# Mutations in a minibinder against a bacterial DUF501 domain-containing protein

The target is a bacterial DUF501 domain-containing protein: MSLPPVTESDREVVARQLGRPPRAVRAVAARCPSGHPSVVQTSPRLEDGTPFPTLYYLTCPRLTSLVSRLEASGLMREMTDRLATDEDLAAAYLAAHRSYLAQRDAIEPLGTEVSAGGMPGRVKCLHVHVAHALAVGPGVNPFGDEALAALAADWPAGDCAR

The starting minibinder has 82 residues: GNKNITFDDKEIVSLAKELELYFQILSLDGIVEVHKKLSKLDPDYIKLYKKVELAADKQEIFSLSEFAFDIFYKKFPDVPKQ

Modelled complex:
């Protein structure tokens, strides 16, 4: 799946969102309804060659903060526990892991089965799963989808301008 | 060479368990500290520890840390993966 290269205008917005120059940004993978970047696609290696397994990165400060609150609520432990007892969920999460690796390796293989956020056996970073779900759409990352649904209760507009 | 291979495997396993705990409780300082300890045990981790220490936020720390530990498990295959 090929995304348009990041523009200089978008790079400047992302720098303001992060409070620093962005590292290894290839493209904007998702936007809020007002058109601001919310997820960027990153290169598998930083400019100095350092491997960077995360492929999709949240940049919207409000979204990032809301996801951090979900993490503090204990949701990740509950999600990880369900993997042990729900075979369909575990299969979907393994498929999400494999899909993530396939997309990253199409850019540049890293020689590792590490994808992101604890996949396929743990949930270690909801930001990664939310970023994945926003980038590729619903039905791919089950925990990204679940986290987005939980956020809708507190942020129904989903828009950084509101 | 003899890059801390003589170190007690219990210390290495303990560091892996600490990392998993720090991921679970979201202690960014804890994650960085584990990598600092690893860099003292194996000089090959010094460059990677410096990248983790300089990471700007949680998403970078988690990305670099998971990769760093993948390298670690390849070097110490008898350590149970966390």

All structures here are predictions, and every effect on binding is computed from them rather than measured.

## S63V

Let's talk about binder mutation S63V: it is predicted to hurt binding badly relative to the starting design, our first reference. On binder helix 4, S63 rests against target F52 and hydrogen-bonds to target T54, including its backbone. Valine replaces the hydroxyl with a branched, nonpolar group, and the candidate has no reliable docked position.

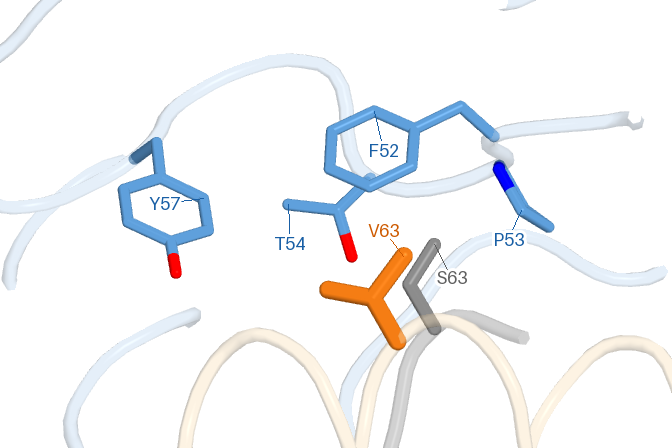
S63V near target F52, P53 and T54, with the old side chain gray, the new one orange and target residues blue. Each close-up shows one of several predicted models, with close polar atoms joined by dashes; the description keeps to bonds found in a majority of the models.

## D57M

For this binder, D57M is expected to hinder binding severely. In the loop before helix 4, D57 forms a salt bridge with target R20 and a hydrogen bond with target Y57. Methionine leaves the binder's placement uncertain, plausibly because the carboxylate is gone.

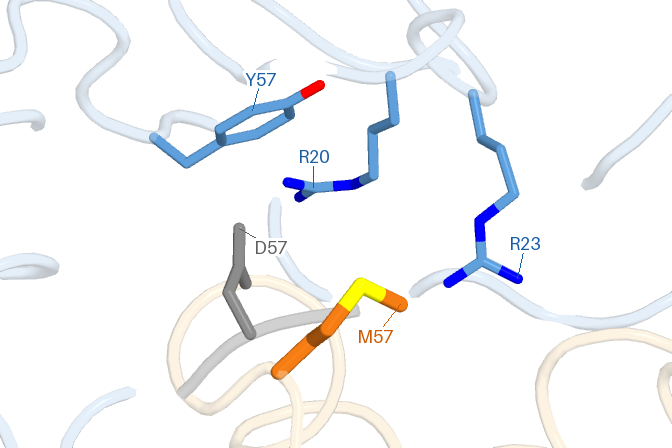
D57M with target R20, R23 and Y57.

## D57E

Predicted binding after D57E deteriorates sharply, and no dependable complex emerges. Glutamate keeps the negative charge but adds a methylene, so I suspect that engaging target R20 and Y57 depends on aspartate's shorter reach.

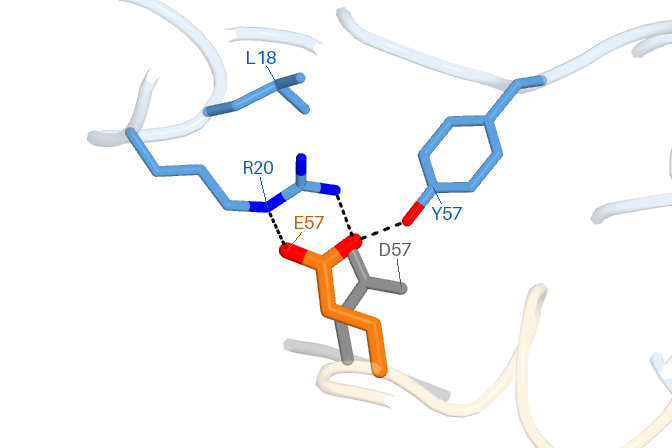
D57E beside target L18, R20 and Y57.

## S63D

Checked in silico, S63D looks like a major downgrade, with no settled binding mode. Aspartate is polar, but it is larger than serine, charged, and normally unable to donate a hydrogen bond. Any of these could spoil the fit against target T54.

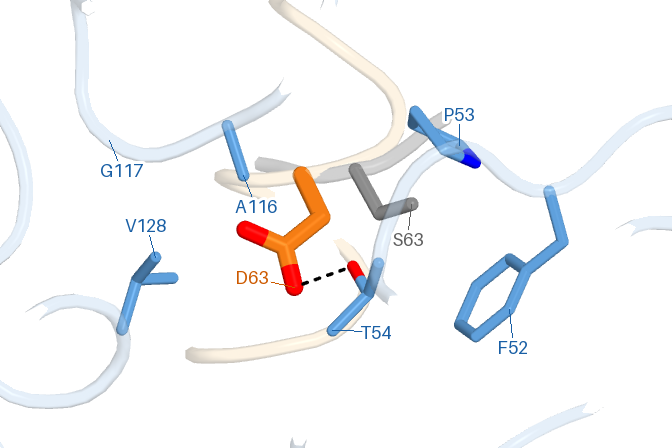
S63D among target F52, P53, T54 and A116.

## Q59L

Let's turn to Q59L, which greatly weakens modelled binding. On helix 4, Q59 lies against target Y57, L58 and H127 and hydrogen-bonds to the L58 backbone. Leucine offers similar bulk with nothing for that backbone to bond to, which may be why the candidate cannot be placed reliably.

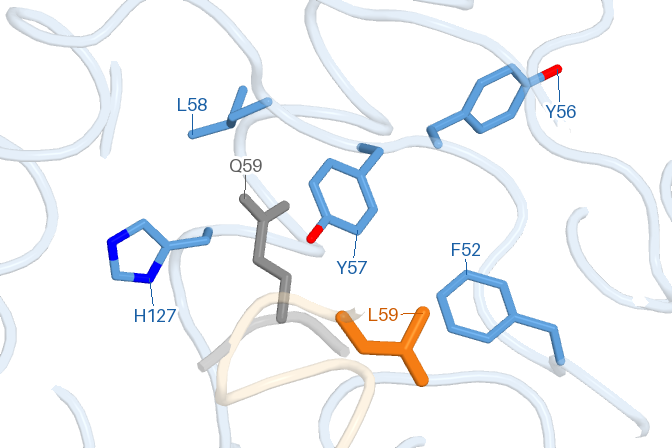
Q59L laid onto the earlier design's pose, with target Y57, L58 and H127.

## S63F

For this binder, S63F strongly hinders predicted binding and leaves the docking unresolved. A phenyl ring cannot reproduce serine's hydrogen bonds to target T54 and probably crowds the site. Taken with valine and aspartate, it suggests a need for a small hydroxyl side chain.

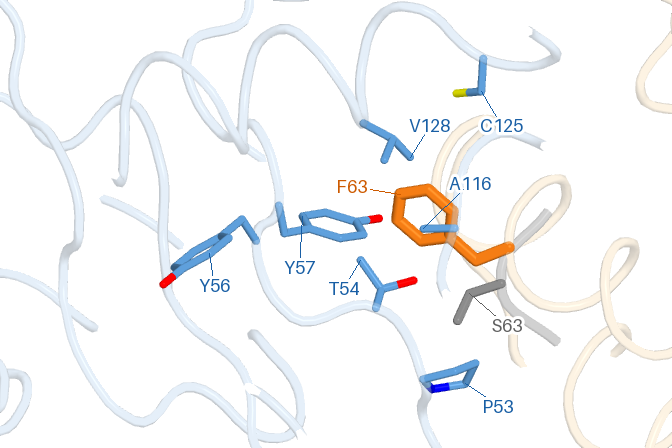
S63F amid target P53, T54, Y56 and V128.

## K47I

Computed binding after K47I improves, and this candidate becomes the reference. On helix 3, K47 has no persistent target contact, while isoleucine just grazes target T50. Elsewhere, binder E60 loses its packing against target R23. These small shifts don't really explain the gain.

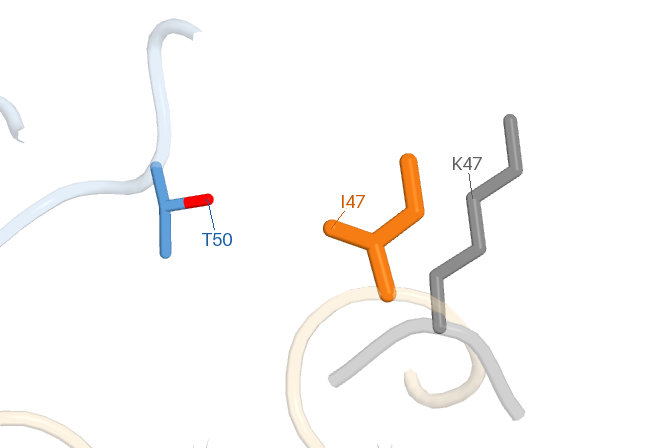
K47I next to target T50.

## D57R

Checked computationally, D57R looks like a steep downgrade from the K47I reference, without a trustworthy placement. Arginine puts a long, positive side chain where aspartate pairs with target R20, so repulsion and poor fit probably both contribute.

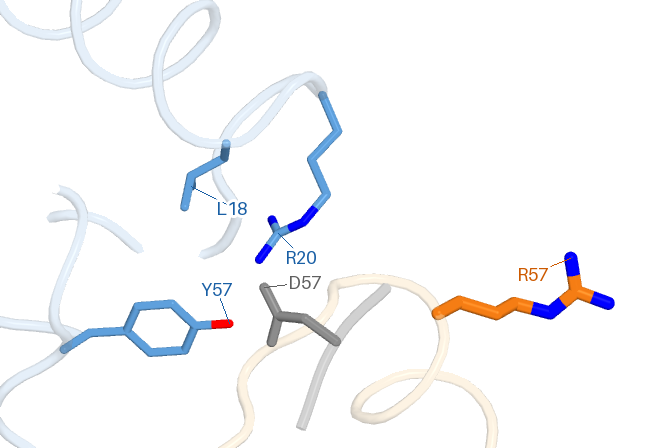
D57R overlaid on the earlier design's pose, with target L18, R20 and Y57.

## F62W and E66H

Let's take F62W and E66H together: the pair is predicted to hurt binding substantially. Both sit on helix 4. Tryptophan keeps phenylalanine's contact with target C125. E66 touches target P53 and A116 and hydrogen-bonds to the backbone of target G117, whereas histidine only leans on target V114. Binder K58 also loses its hydrogen bond to target H127. The missing backbone bond may matter, but neither mutation is tested alone.

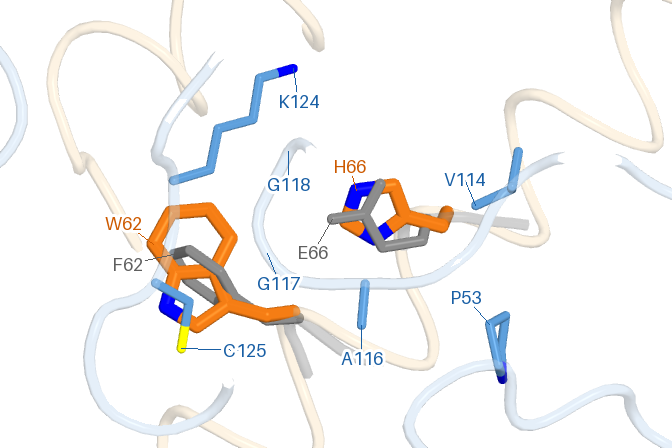
F62W and E66H with target P53, V114, A116, G117 and C125.

## Q59W

In this binder, Q59W is expected to hinder binding heavily, and its docked arrangement is uncertain. The rigid indole probably cannot mimic glutamine's hydrogen bond to the target L58 backbone. As with leucine, hydrophobic surface seems a poor substitute for the amide.

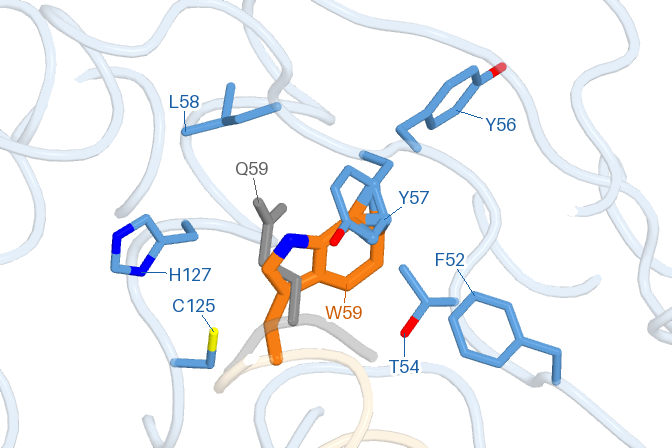
Q59W among target Y56, Y57, L58 and H127.

## K58R

Modelled binding after K58R deteriorates markedly against the K47I reference. At the start of helix 4, K58 forms a salt bridge with target E71 and both touches and hydrogen-bonds to target H127. Arginine keeps the bridge and the packing but drops the hydrogen bond, a modest change that hardly accounts for so large a fall.

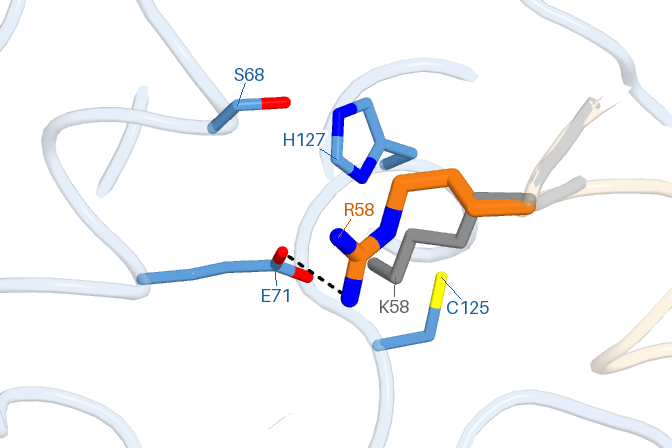
K58R with target S68, E71, C125 and H127.

## K51N

Checked in silico, K51N looks like an upgrade, and it joins K47I in the reference. On helix 3, K51 makes a salt bridge with target D48 and rests against target T50. Asparagine gives up the bridge but hydrogen-bonds to target R23, D48 and T50, while fitting against L46 and T50. An amide both donates and accepts hydrogen bonds, which likely suits this patch of mixed charge better than lysine does.

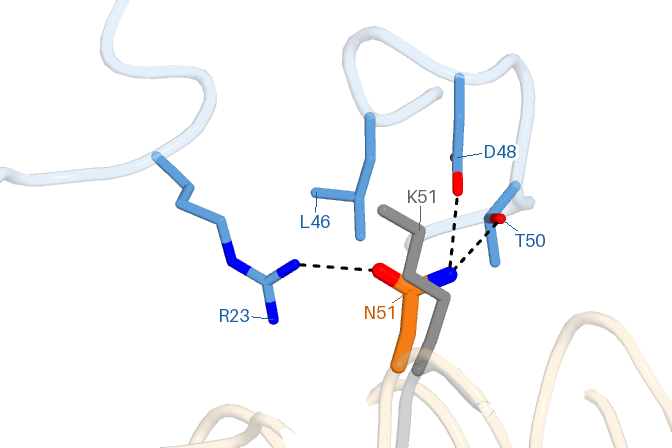
K51N with target R23, L46, D48 and T50.

## F62Y

Let's talk about F62Y: it leaves predicted binding about the same and is not carried forward. In the reference, F62 contacts target K124 and C125, while tyrosine retains only C125. The added hydroxyl appears tolerated but finds no hydrogen-bond partner on the target.

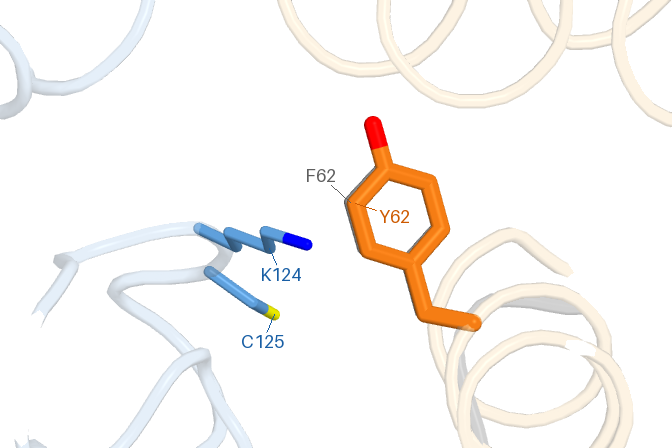
F62Y beside target K124 and C125.

## D57W and Q59L

For this binder, D57W with Q59L severely hinders computed binding, and no credible placement results. The pair removes both the carboxylate that engages target R20 and Y57 and the amide that bonds to the target L58 backbone. Q59L is already damaging alone in the starting design, so I can't tell how much the tryptophan adds.

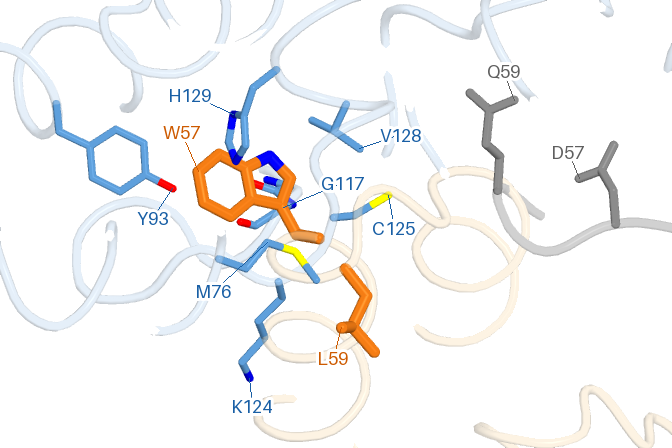
D57W and Q59L superimposed on the earlier design's pose, with target residues including M76, Y93, K124 and C125.

## K58R on the K47I and K51N background

Predicted binding after K58R remains comparable this time, and the reference keeps its lysine. Arginine again holds the salt bridge to target E71 and lies against target H127 without the hydrogen bond. Binder L26 also loses contact with target E71, as does binder F62 with target K124. The same local change thus has different outcomes with and without K51N, and the contacts don't show why.

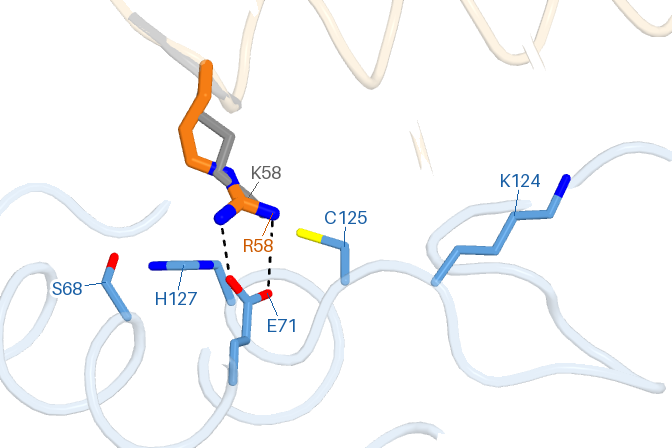
K58R near target E71, K124, C125 and H127.

## V34K and A55S

Checked computationally, V34K with A55S looks like a large downgrade. Position 34, on helix 2, has no lasting target contact with either side chain, and loop position 55 only brushes target R23 before and after. The losses lie elsewhere: binder E20's salt bridge to target K124, binder L26's contact with target E71, and binder K58's hydrogen bond to target H127. An indirect shift in the binder's fold or seating is possible, but I can't assign it to either mutation.

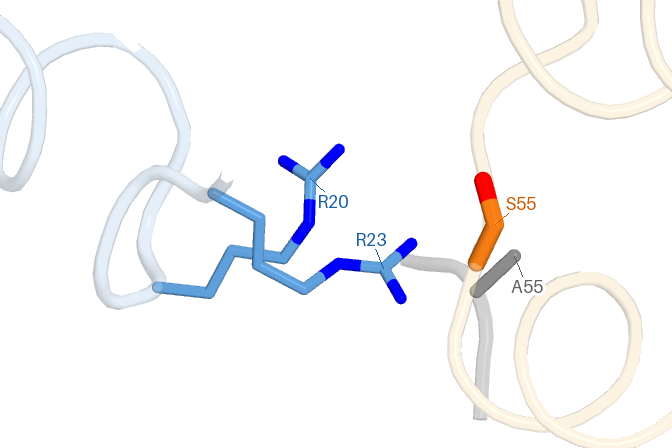
A55S with target R20 and R23.

## F23M and F67I

Let's consider F23M with F67I: together they help predicted binding, and both enter the reference. On helix 1, F23 lies against target K124, whereas methionine makes no consistent contact. On helix 4, I67 keeps phenylalanine's contacts with target P51 and P53 but no longer reaches target T112.

Elsewhere, binder I47, K58 and S63 gain packing against target D48, C125 and P53, respectively. Binder L26 and N51 lose packing against target E71 and T50, and binder K58 loses its hydrogen bond to target H127. This looks like a resettling of the interface, and neither mutation can take the credit alone.

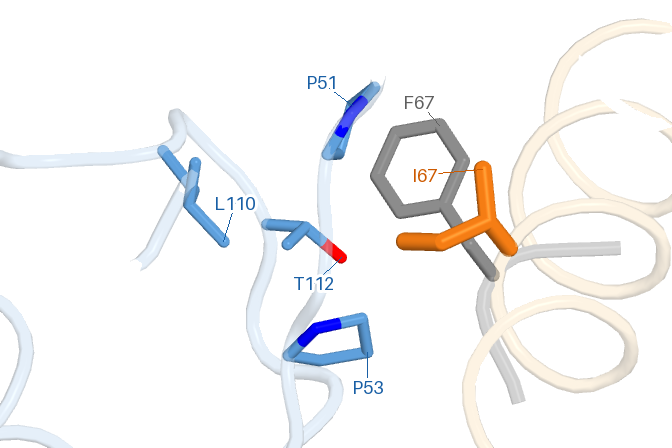
F67I with target P51, P53, L110 and T112.

## K47I, K51N, F23M and F67I combined

The best design of the series carries these four mutations. Its modelled interface is confident, and its predicted binding is far better than the starting design's.

Its sequence is: GNKNITFDDKEIVSLAKELELYMQILSLDGIVEVHKKLSKLDPDYIILYKNVELAADKQEIFSLSEIAFDIFYKKFPDVPKQ

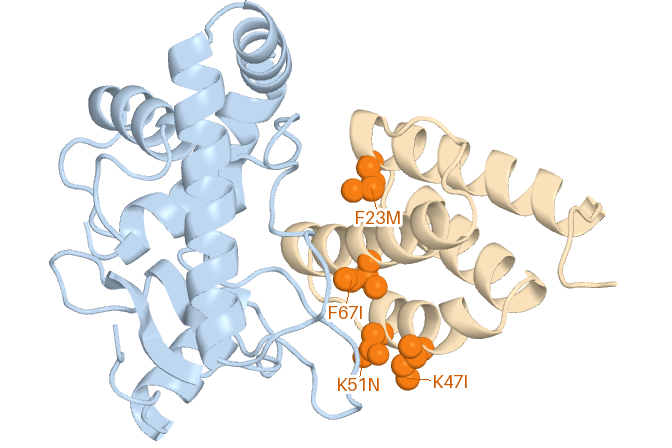
The whole final complex, with the target pale blue, the binder pale orange and side chains that differ from the start as orange spheres.

## What this target wants from a binder

The predictions favor an interface built on binder helix 4 and the loop before it, with closely fitted polar side chains. They call for a short aspartate at 57 beside target Y57 and R20, although the R20 salt bridge is absent from the final model. They also favor glutamine at 59 for the target L58 backbone and a small serine at 63 for target T54. Every replacement tried at these positions is heavily disfavored, even the conservative D57E.

On helix 3, the models prefer a neutral amide at 51, facing target R23, D48 and T50, and isoleucine over lysine at 47. Nonpolar binder L64 and I67 cover target P51, F52 and P53, though I67 is supported only together with M23. Around these, binder K58 pairs with target E71, binder E60 with target R23, binder E66 with target K124, and binder E20 with target R122 and K124, so complementary charges look worth keeping.

Tyrosine is tolerated at binder position 62, while arginine at 58 is neutral at best, and the pairs F62W with E66H and V34K with A55S are strongly disfavored. Above all, the predictions argue against trading the hydrogen bonds at binder positions 57, 59 and 63 for bulk, hydrophobic surface or a differently placed charge.